# Fitting a helical minibinder to a DUF86 protein

How can a small protein cover a long hydrophobic surface while satisfying the charges and backbone groups along its edges? This is the problem posed by a site on a DUF86 domain-containing protein from Caulobacter, where helices rich in nonpolar side chains are bordered by loops.

Target sequence: MLKSERDAELRLDDILQAIERIRSYVSGADFARFEGEAMLFDAVSMNVLVIGESIGRLPDRLKDRLGALPWRGMVAVRNLVAHGYPELDAKIVWDIATTRLDALEAVIAPMLAEVRNP

Starting minibinder, 79 residues: GIAEFRKSFFKLFASAILRFALAMAKKNGEENSPRVKRVKELSKQVNDIIKKAEDAGRALTPAERQEINDKLDEQKGLL

This is the structural model for those sequences.
Amino acid sequence: MLKSERDAELRLDDILQAIERIRSYVSGADFARFEGEAMLFDAVSMNVLVIGESIGRLPDRLKDRLGALPWRGMVAVRNLVAHGYPELDAKIVWDIATTRLDALEAVIAPMLAEVRNP
Amino acid sequence: GIAEFRKSFFKLFASAILRFALAMAKKNGEENSPRVKRVKELSKQVNDIIKKAEDAGRALTPAERQEINDKLDEQKGLL
Repeated sequence: MLKSERDAELRLDDILQAIERIRSYVSGADFARFEGEAMLFDAVSMNVLVIGESIGRLPDRLKDRLGALPWRGMVAVRNLVAHGYPELDAKIVWDIATTRLDALEAVIAPMLAEVRNP
Repeated sequence: GIAEFRKSFFKLFASAILRFALAMAKKNGEENSPRVKRVKELSKQVNDIIKKAEDAGRALTPAERQEINDKLDEQKGLL
């Protein structure tokens, strides 16, 4: 396996693992609990940022299939959050965590299978 | 599908930049400055573009994505 394909495999796997972690964290929660529990909110938010950053680090050919061209600001947003600036918008994070991950997984999982079995 | 995921991430970016700018403006006593007013205006314009596509049940067009990116870049330059 080429180094670039191994790097892509690792990032695709990181995305899928982040999806599964988020699903586990939000299982049985509602928005009020999510917004009110700092550890839960922070854990979900971190994994949403991992997804964005991992997509941004994919080879362009894979990134183009996601239509992920406008990710260039994700590192800046992560740095703002990491330095103690205002937390991410809880409603937007919740929407991503509870309603958008199935569609993302449906694209990412076949990509990972392709990279592993070209 | 994946188009909705992308729109949600664009909204996340726009919100994060706005929230950062407002926190810094509050800290510095500048909430009514022209710079902060422009950041707020740009955030509304980004959200309006996204809402228009959401209301129509469609993906953002390449032109809309470019327009949003340009507005986000302007917002970052004002910080």

Binder helix 1 runs along the site, from target L104 and V107 at one end to target Y85 and P86 at the other, while helix 3 lies beside target R72. All structures and effects on binding described here are computed by a model, not measured. Each trial is compared with the reference, the best design so far, and its mutations carry forward only if it improves on that design.

## The later turns of helix 1

Trial 1, R19F, is predicted to be strongly damaging. In the reference, binder R19 hydrogen-bonds to the backbone of target E87 and forms a salt bridge with target D89. Phenylalanine can do neither, which may explain why the model cannot place this variant reliably.

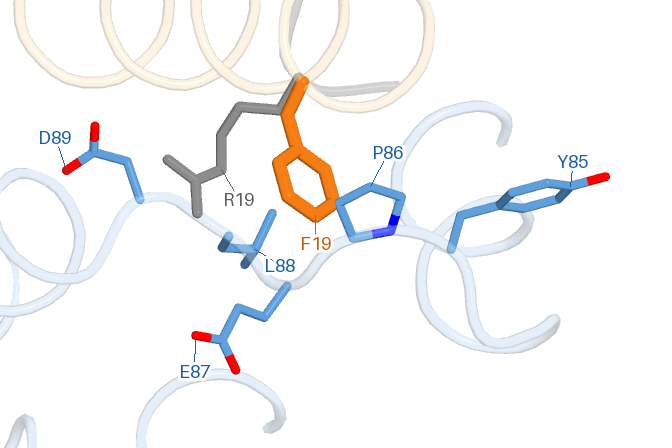
R19F overlaid on the reference pose near target E87 and D89, with the old side chain gray, the new one orange and target residues blue. Here and below, any dashes link polar atoms that lie close in one sampled model; the text goes by what most predictions agree on, which may be fewer bonds.

In trial 2, A16L is predicted to be neutral. Leucine keeps alanine's contact with target V77 and also reaches L88. An added contact need not improve a design, and A16 stays.

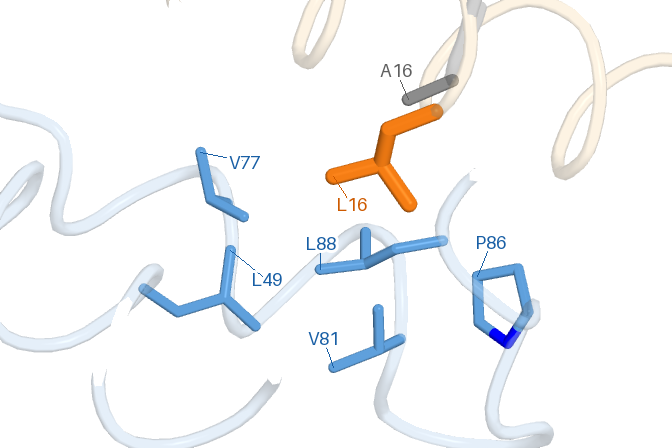
A16L beside target V77 and L88.

Trial 3 makes I17F, which is expected to help. Isoleucine has no consistent partner on the target, whereas the ring lies against target A76, V77 and L80, probably burying more nonpolar surface. Binder F9 also gains target L69, although binder R19 loses its salt bridge. This variant becomes the reference.

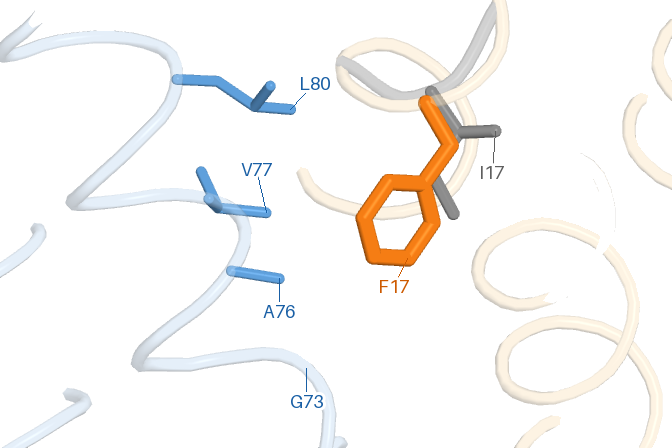
I17F with target A76, V77 and L80.

## The central hydrophobic patch and its borders

Trial 4 pairs F5W with F9L and is much less likely to bind, by the model. Tryptophan keeps target I55, R100 and L104 and adds I51 and L69. Leucine at binder position 9, however, loses target V48, G52, M74 and I96, retaining only L69. That retreat is a plausible cause, though neither mutation is tested alone.

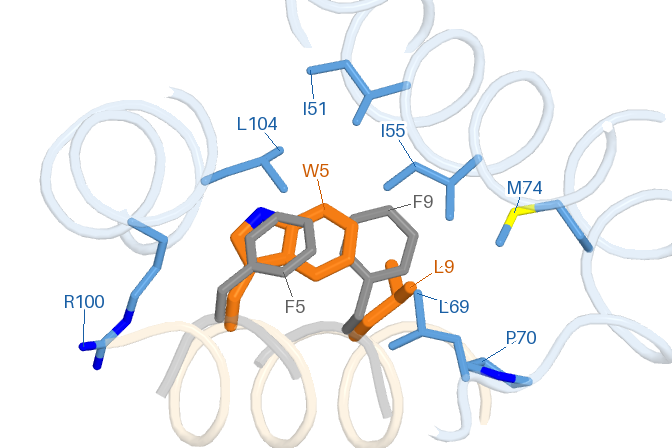
F5W and F9L among target I51, I55, L69 and M74.

L12M, in trial 5, is predicted to be highly deleterious. Binder L12 nestles against target L88, I92 and I96, and with methionine no dependable arrangement emerges. Both side chains are hydrophobic, so leucine's branched shape may be what matters.

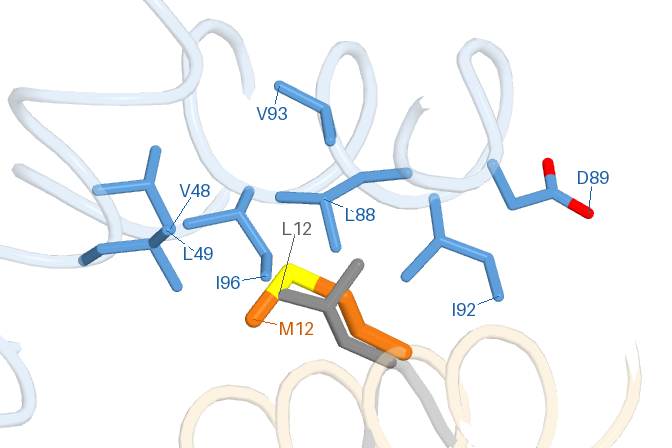
L12M overlaid on the reference pose near target L88, I92 and I96.

Trial 6 introduces F9A and is expected to hurt badly. The ring of binder F9 spans target V48, G52, L69, M74 and I96. The variant's placement is uncertain, but a methyl group would presumably leave much of that space empty.

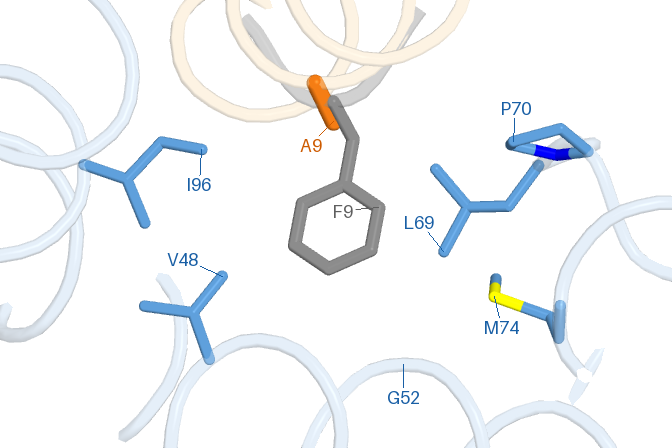
F9A overlaid on the reference pose near target V48, M74 and I96.

In trial 7, R19I with D70S is predicted to be severely damaging, and the model settles on no convincing complex. In the reference, binder R19 bonds to the backbone of target E87, while binder D70 has no lasting contact. Together with trial 1, this points to the lost arginine as the likelier cause.

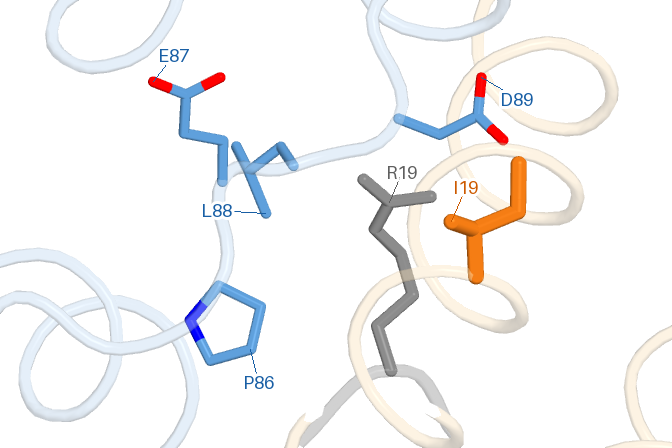
R19I overlaid on the reference pose beside target E87, L88 and D89.

## The target's loops and the surface between them

Trial 8, R65Y on helix 3, is predicted to be tolerated, without gain. Tyrosine touches target A68 just as arginine does. New contacts from binder F5 to target L69 and binder F10 to target A68 bring no evident benefit, so R65 remains.

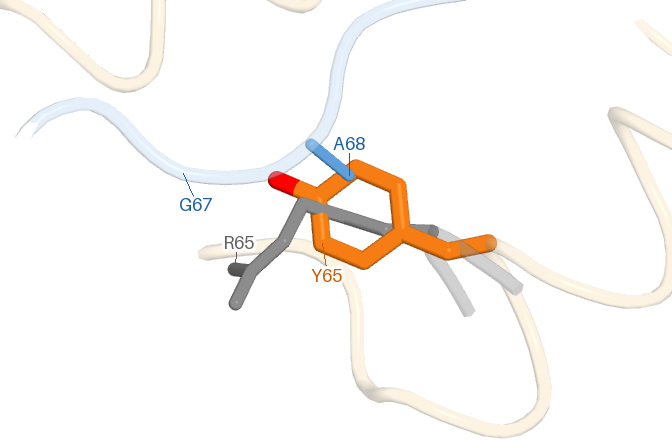
R65Y next to target G67 and A68.

Trial 9 combines F13M and F20I and is predicted to be advantageous. Methionine keeps the ring's contacts with target P70, G73, M74 and V77, while isoleucine holds target L80 and trades Y85 for P86. Binder F17 also shifts from target A76 and L80 toward G73. These exchanges do not clearly explain the gain, and both mutations carry forward.

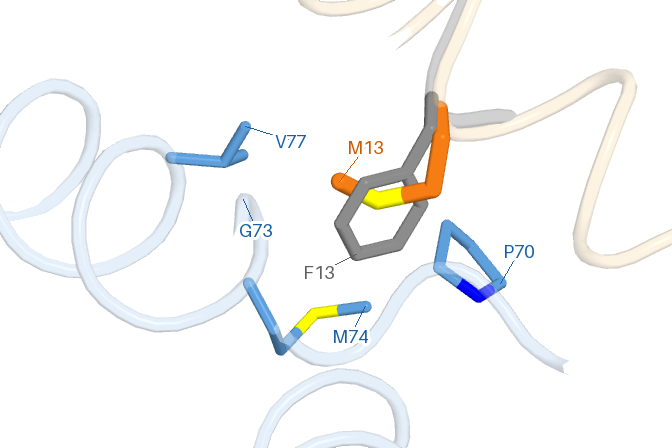
F13M against target P70, G73, M74 and V77.

With R6F and F9M, trial 10 is more likely to bind, by the model. Binder position 6 gives up a hydrogen bond to the backbone of target L66 and instead sets a ring against target I55, L66, A68 and W71. Binder M9 keeps target V48, M74 and I96, losing G52 and gaining W71. Binder F10 also moves from target L69 and P70 to W71. A hydrophobic cluster around this tryptophan may account for the improvement, and the pair enters the reference.

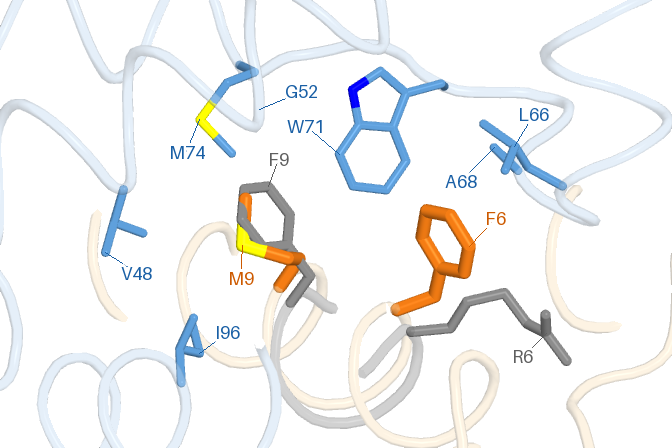
R6F and F9M with target V48, L66, W71 and M74.

Trial 11, I20M, is predicted to be neutral and is not kept. Methionine retains target L80 and Y85 but loses P86, suggesting some latitude in the shape of this hydrophobic side chain.

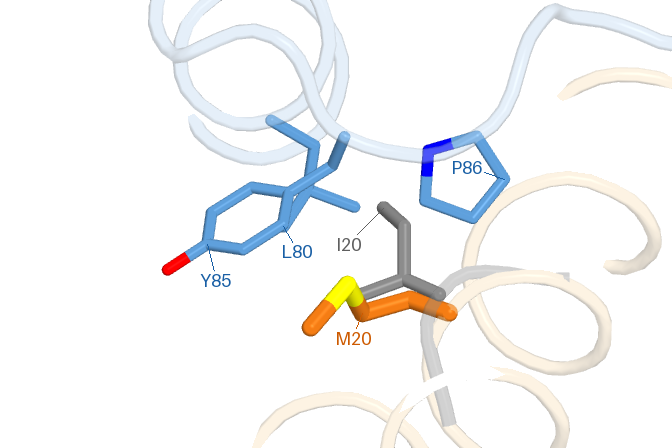
I20M near target L80, Y85 and P86.

In trial 12, L12W and R19Y together are expected to hurt greatly. Tryptophan leaves target L88 and I96 for S45, V48, L49 and V93. Tyrosine bonds to the backbone of target E87 but loses D89. Binder I20, A23 and M24 all shed contacts with target Y85 or P86, so the bulky rings may be displacing this end of the helix.

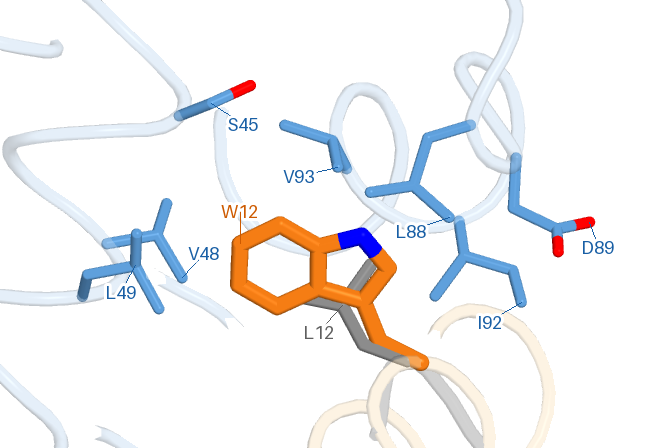
L12W among target S45, V48, L49, L88 and I92.

Trial 13 joins M9Q to R19I and is predicted to be strongly deleterious, leaving no trustworthy model of the complex. Glutamine would put a polar amide where methionine meets target V48, W71, M74 and I96, and isoleucine removes the positive charge beside target D89. Either or both could be responsible.

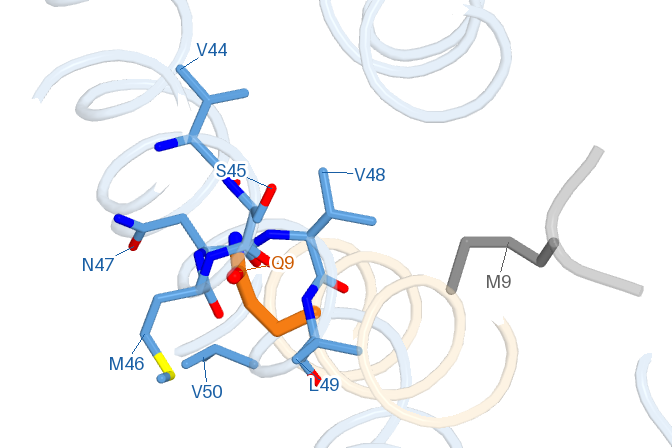
M9Q overlaid on the reference pose, with target V44 through V50.

## Around target P70 and W71

R65E and Q66Y, in trial 14, are expected to make little difference. Binder R65 hydrogen-bonds to the backbone of target G67 and L69, whereas glutamate bonds to that of target A68. Binder Q66 only grazes target P70 and R72, and tyrosine finds no regular partner. The reference is unchanged.

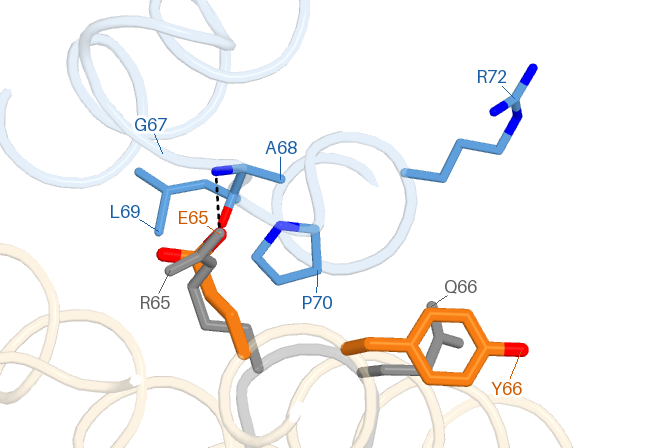
R65E and Q66Y along target G67, A68, L69, P70 and R72.

Trial 15 makes F6V and N69W, a combination predicted to be damaging. Valine touches only target L69, giving up the ring's broad packing. Tryptophan rests on target P70 and R72 without asparagine's hydrogen bonds to their backbone. Binder F10 and M13 also lose target W71, so both packing and polar losses may contribute.

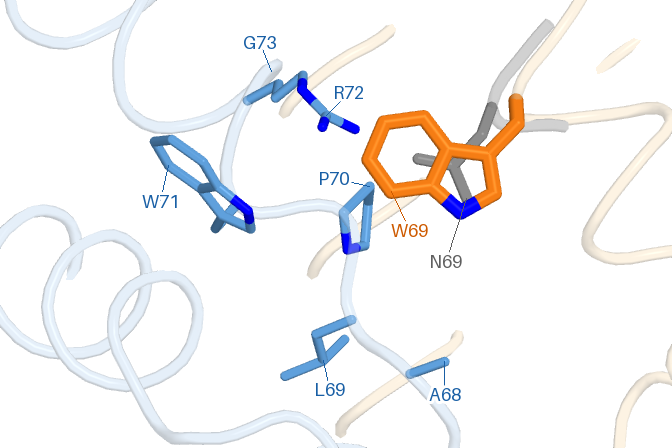
N69W beside target P70, W71 and R72.

In trial 16, F10M leaves the design less likely to bind, by the model. Methionine meets target P70 in place of W71, and binder F6 loses target I55 and A68. The aromatic contact may help to organize its neighbors.

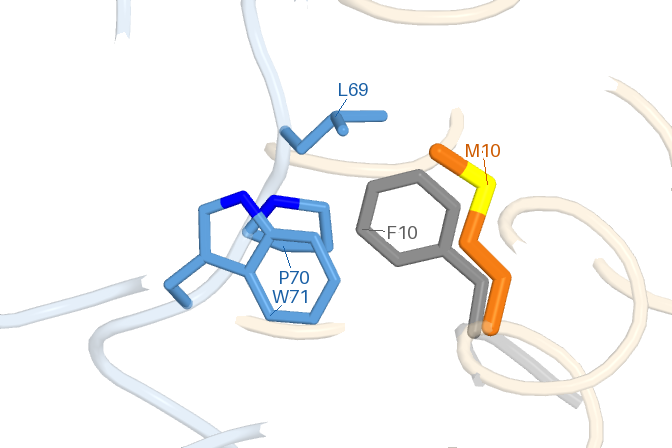
F10M with target L69, P70 and W71.

Trial 17, F10V, is expected to hurt as well. Valine makes the same switch from target W71 to P70, and binder F6 again loses target I55 and A68. Flexible and branched replacements fare alike, suggesting that hydrophobicity alone cannot stand in for this ring.

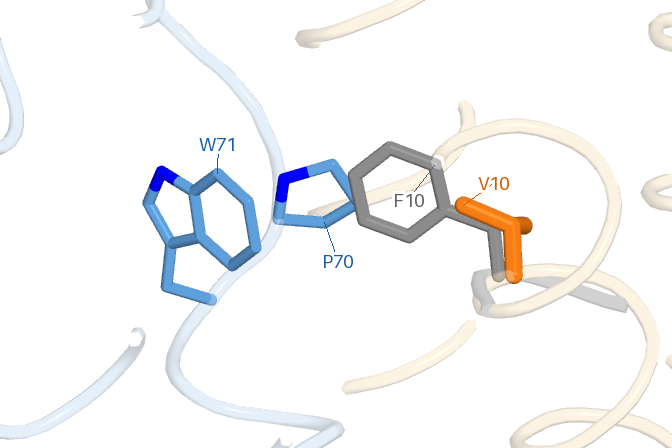
F10V with target P70 and W71.

R65A, in trial 18, is predicted to be deleterious. Alanine touches target L69 and P70 but lacks arginine's hydrogen bonds to the loop, and binder M9 and F10 lose target W71. Since tyrosine and glutamate are tolerated here, reach or polarity probably matters more than positive charge.

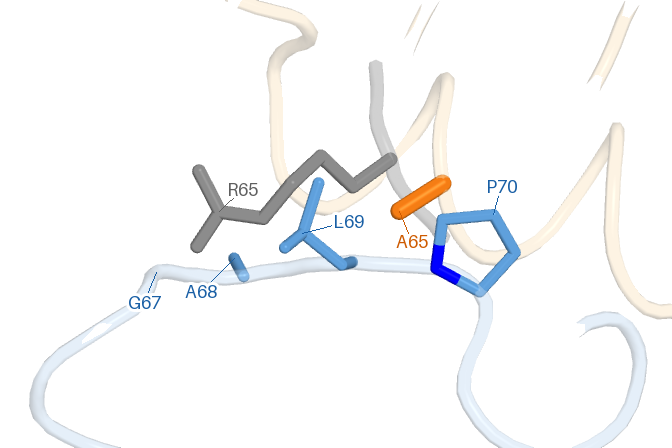
R65A near target G67, A68, L69 and P70.

Trial 19 pairs M13Q with I20F and is predicted to be neutral. Glutamine keeps target M74 and V77 but loses W71 and G73, while phenylalanine covers target L80, Y85 and P86 as isoleucine does. Both positions may be permissive, or the effects may cancel. Neither mutation is kept.

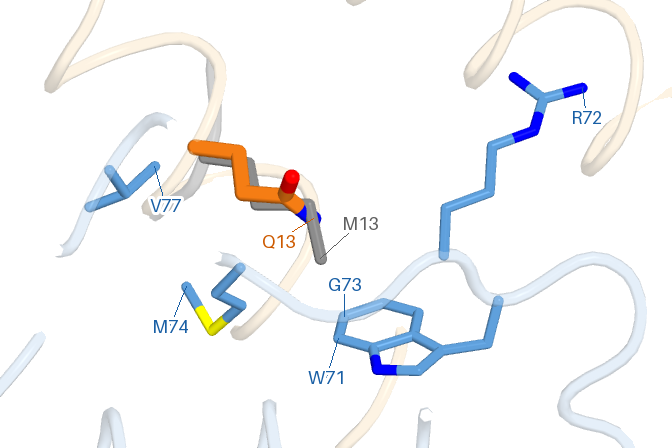
M13Q beside target W71, G73, M74 and V77.

## The interface as a whole

The best design is that of trial 10, carrying R6F, F9M, F13M, I17F and F20I. By the model, it is much more likely to bind than the starting design.

Final sequence: GIAEFFKSMFKLMASAFLRIALAMAKKNGEENSPRVKRVKELSKQVNDIIKKAEDAGRALTPAERQEINDKLDEQKGLL

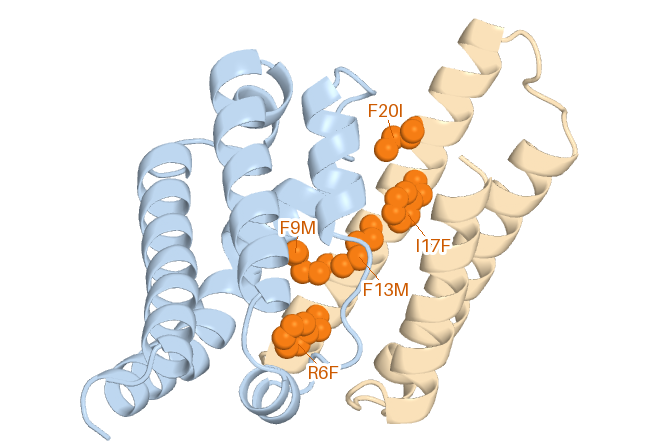
The final complex, with the target pale blue, the binder pale orange and side chains that differ from the start as orange spheres.

The predictions favor a continuous hydrophobic face on binder helix 1. F5 covers target I51, I55 and L104, while F6, M9, F10 and M13 gather around target W71. On the binder, position 9 suits a large nonpolar side chain such as methionine or phenylalanine, position 12 suits leucine, and positions 10 and 17 suit phenylalanine. Positions 13, 16 and 20 appear more forgiving.

At the edges, the model favors binder R19 beside the target loop from E87 to D89, and a long side chain with a polar end at binder position 65. It also prefers F6 and the hydrogen-bonding N69, though that evidence comes only from paired mutations. The changes to avoid, by these predictions, are cutting binder position 9 or 65 down to alanine, removing the ring at position 10, and replacing L12 or R19.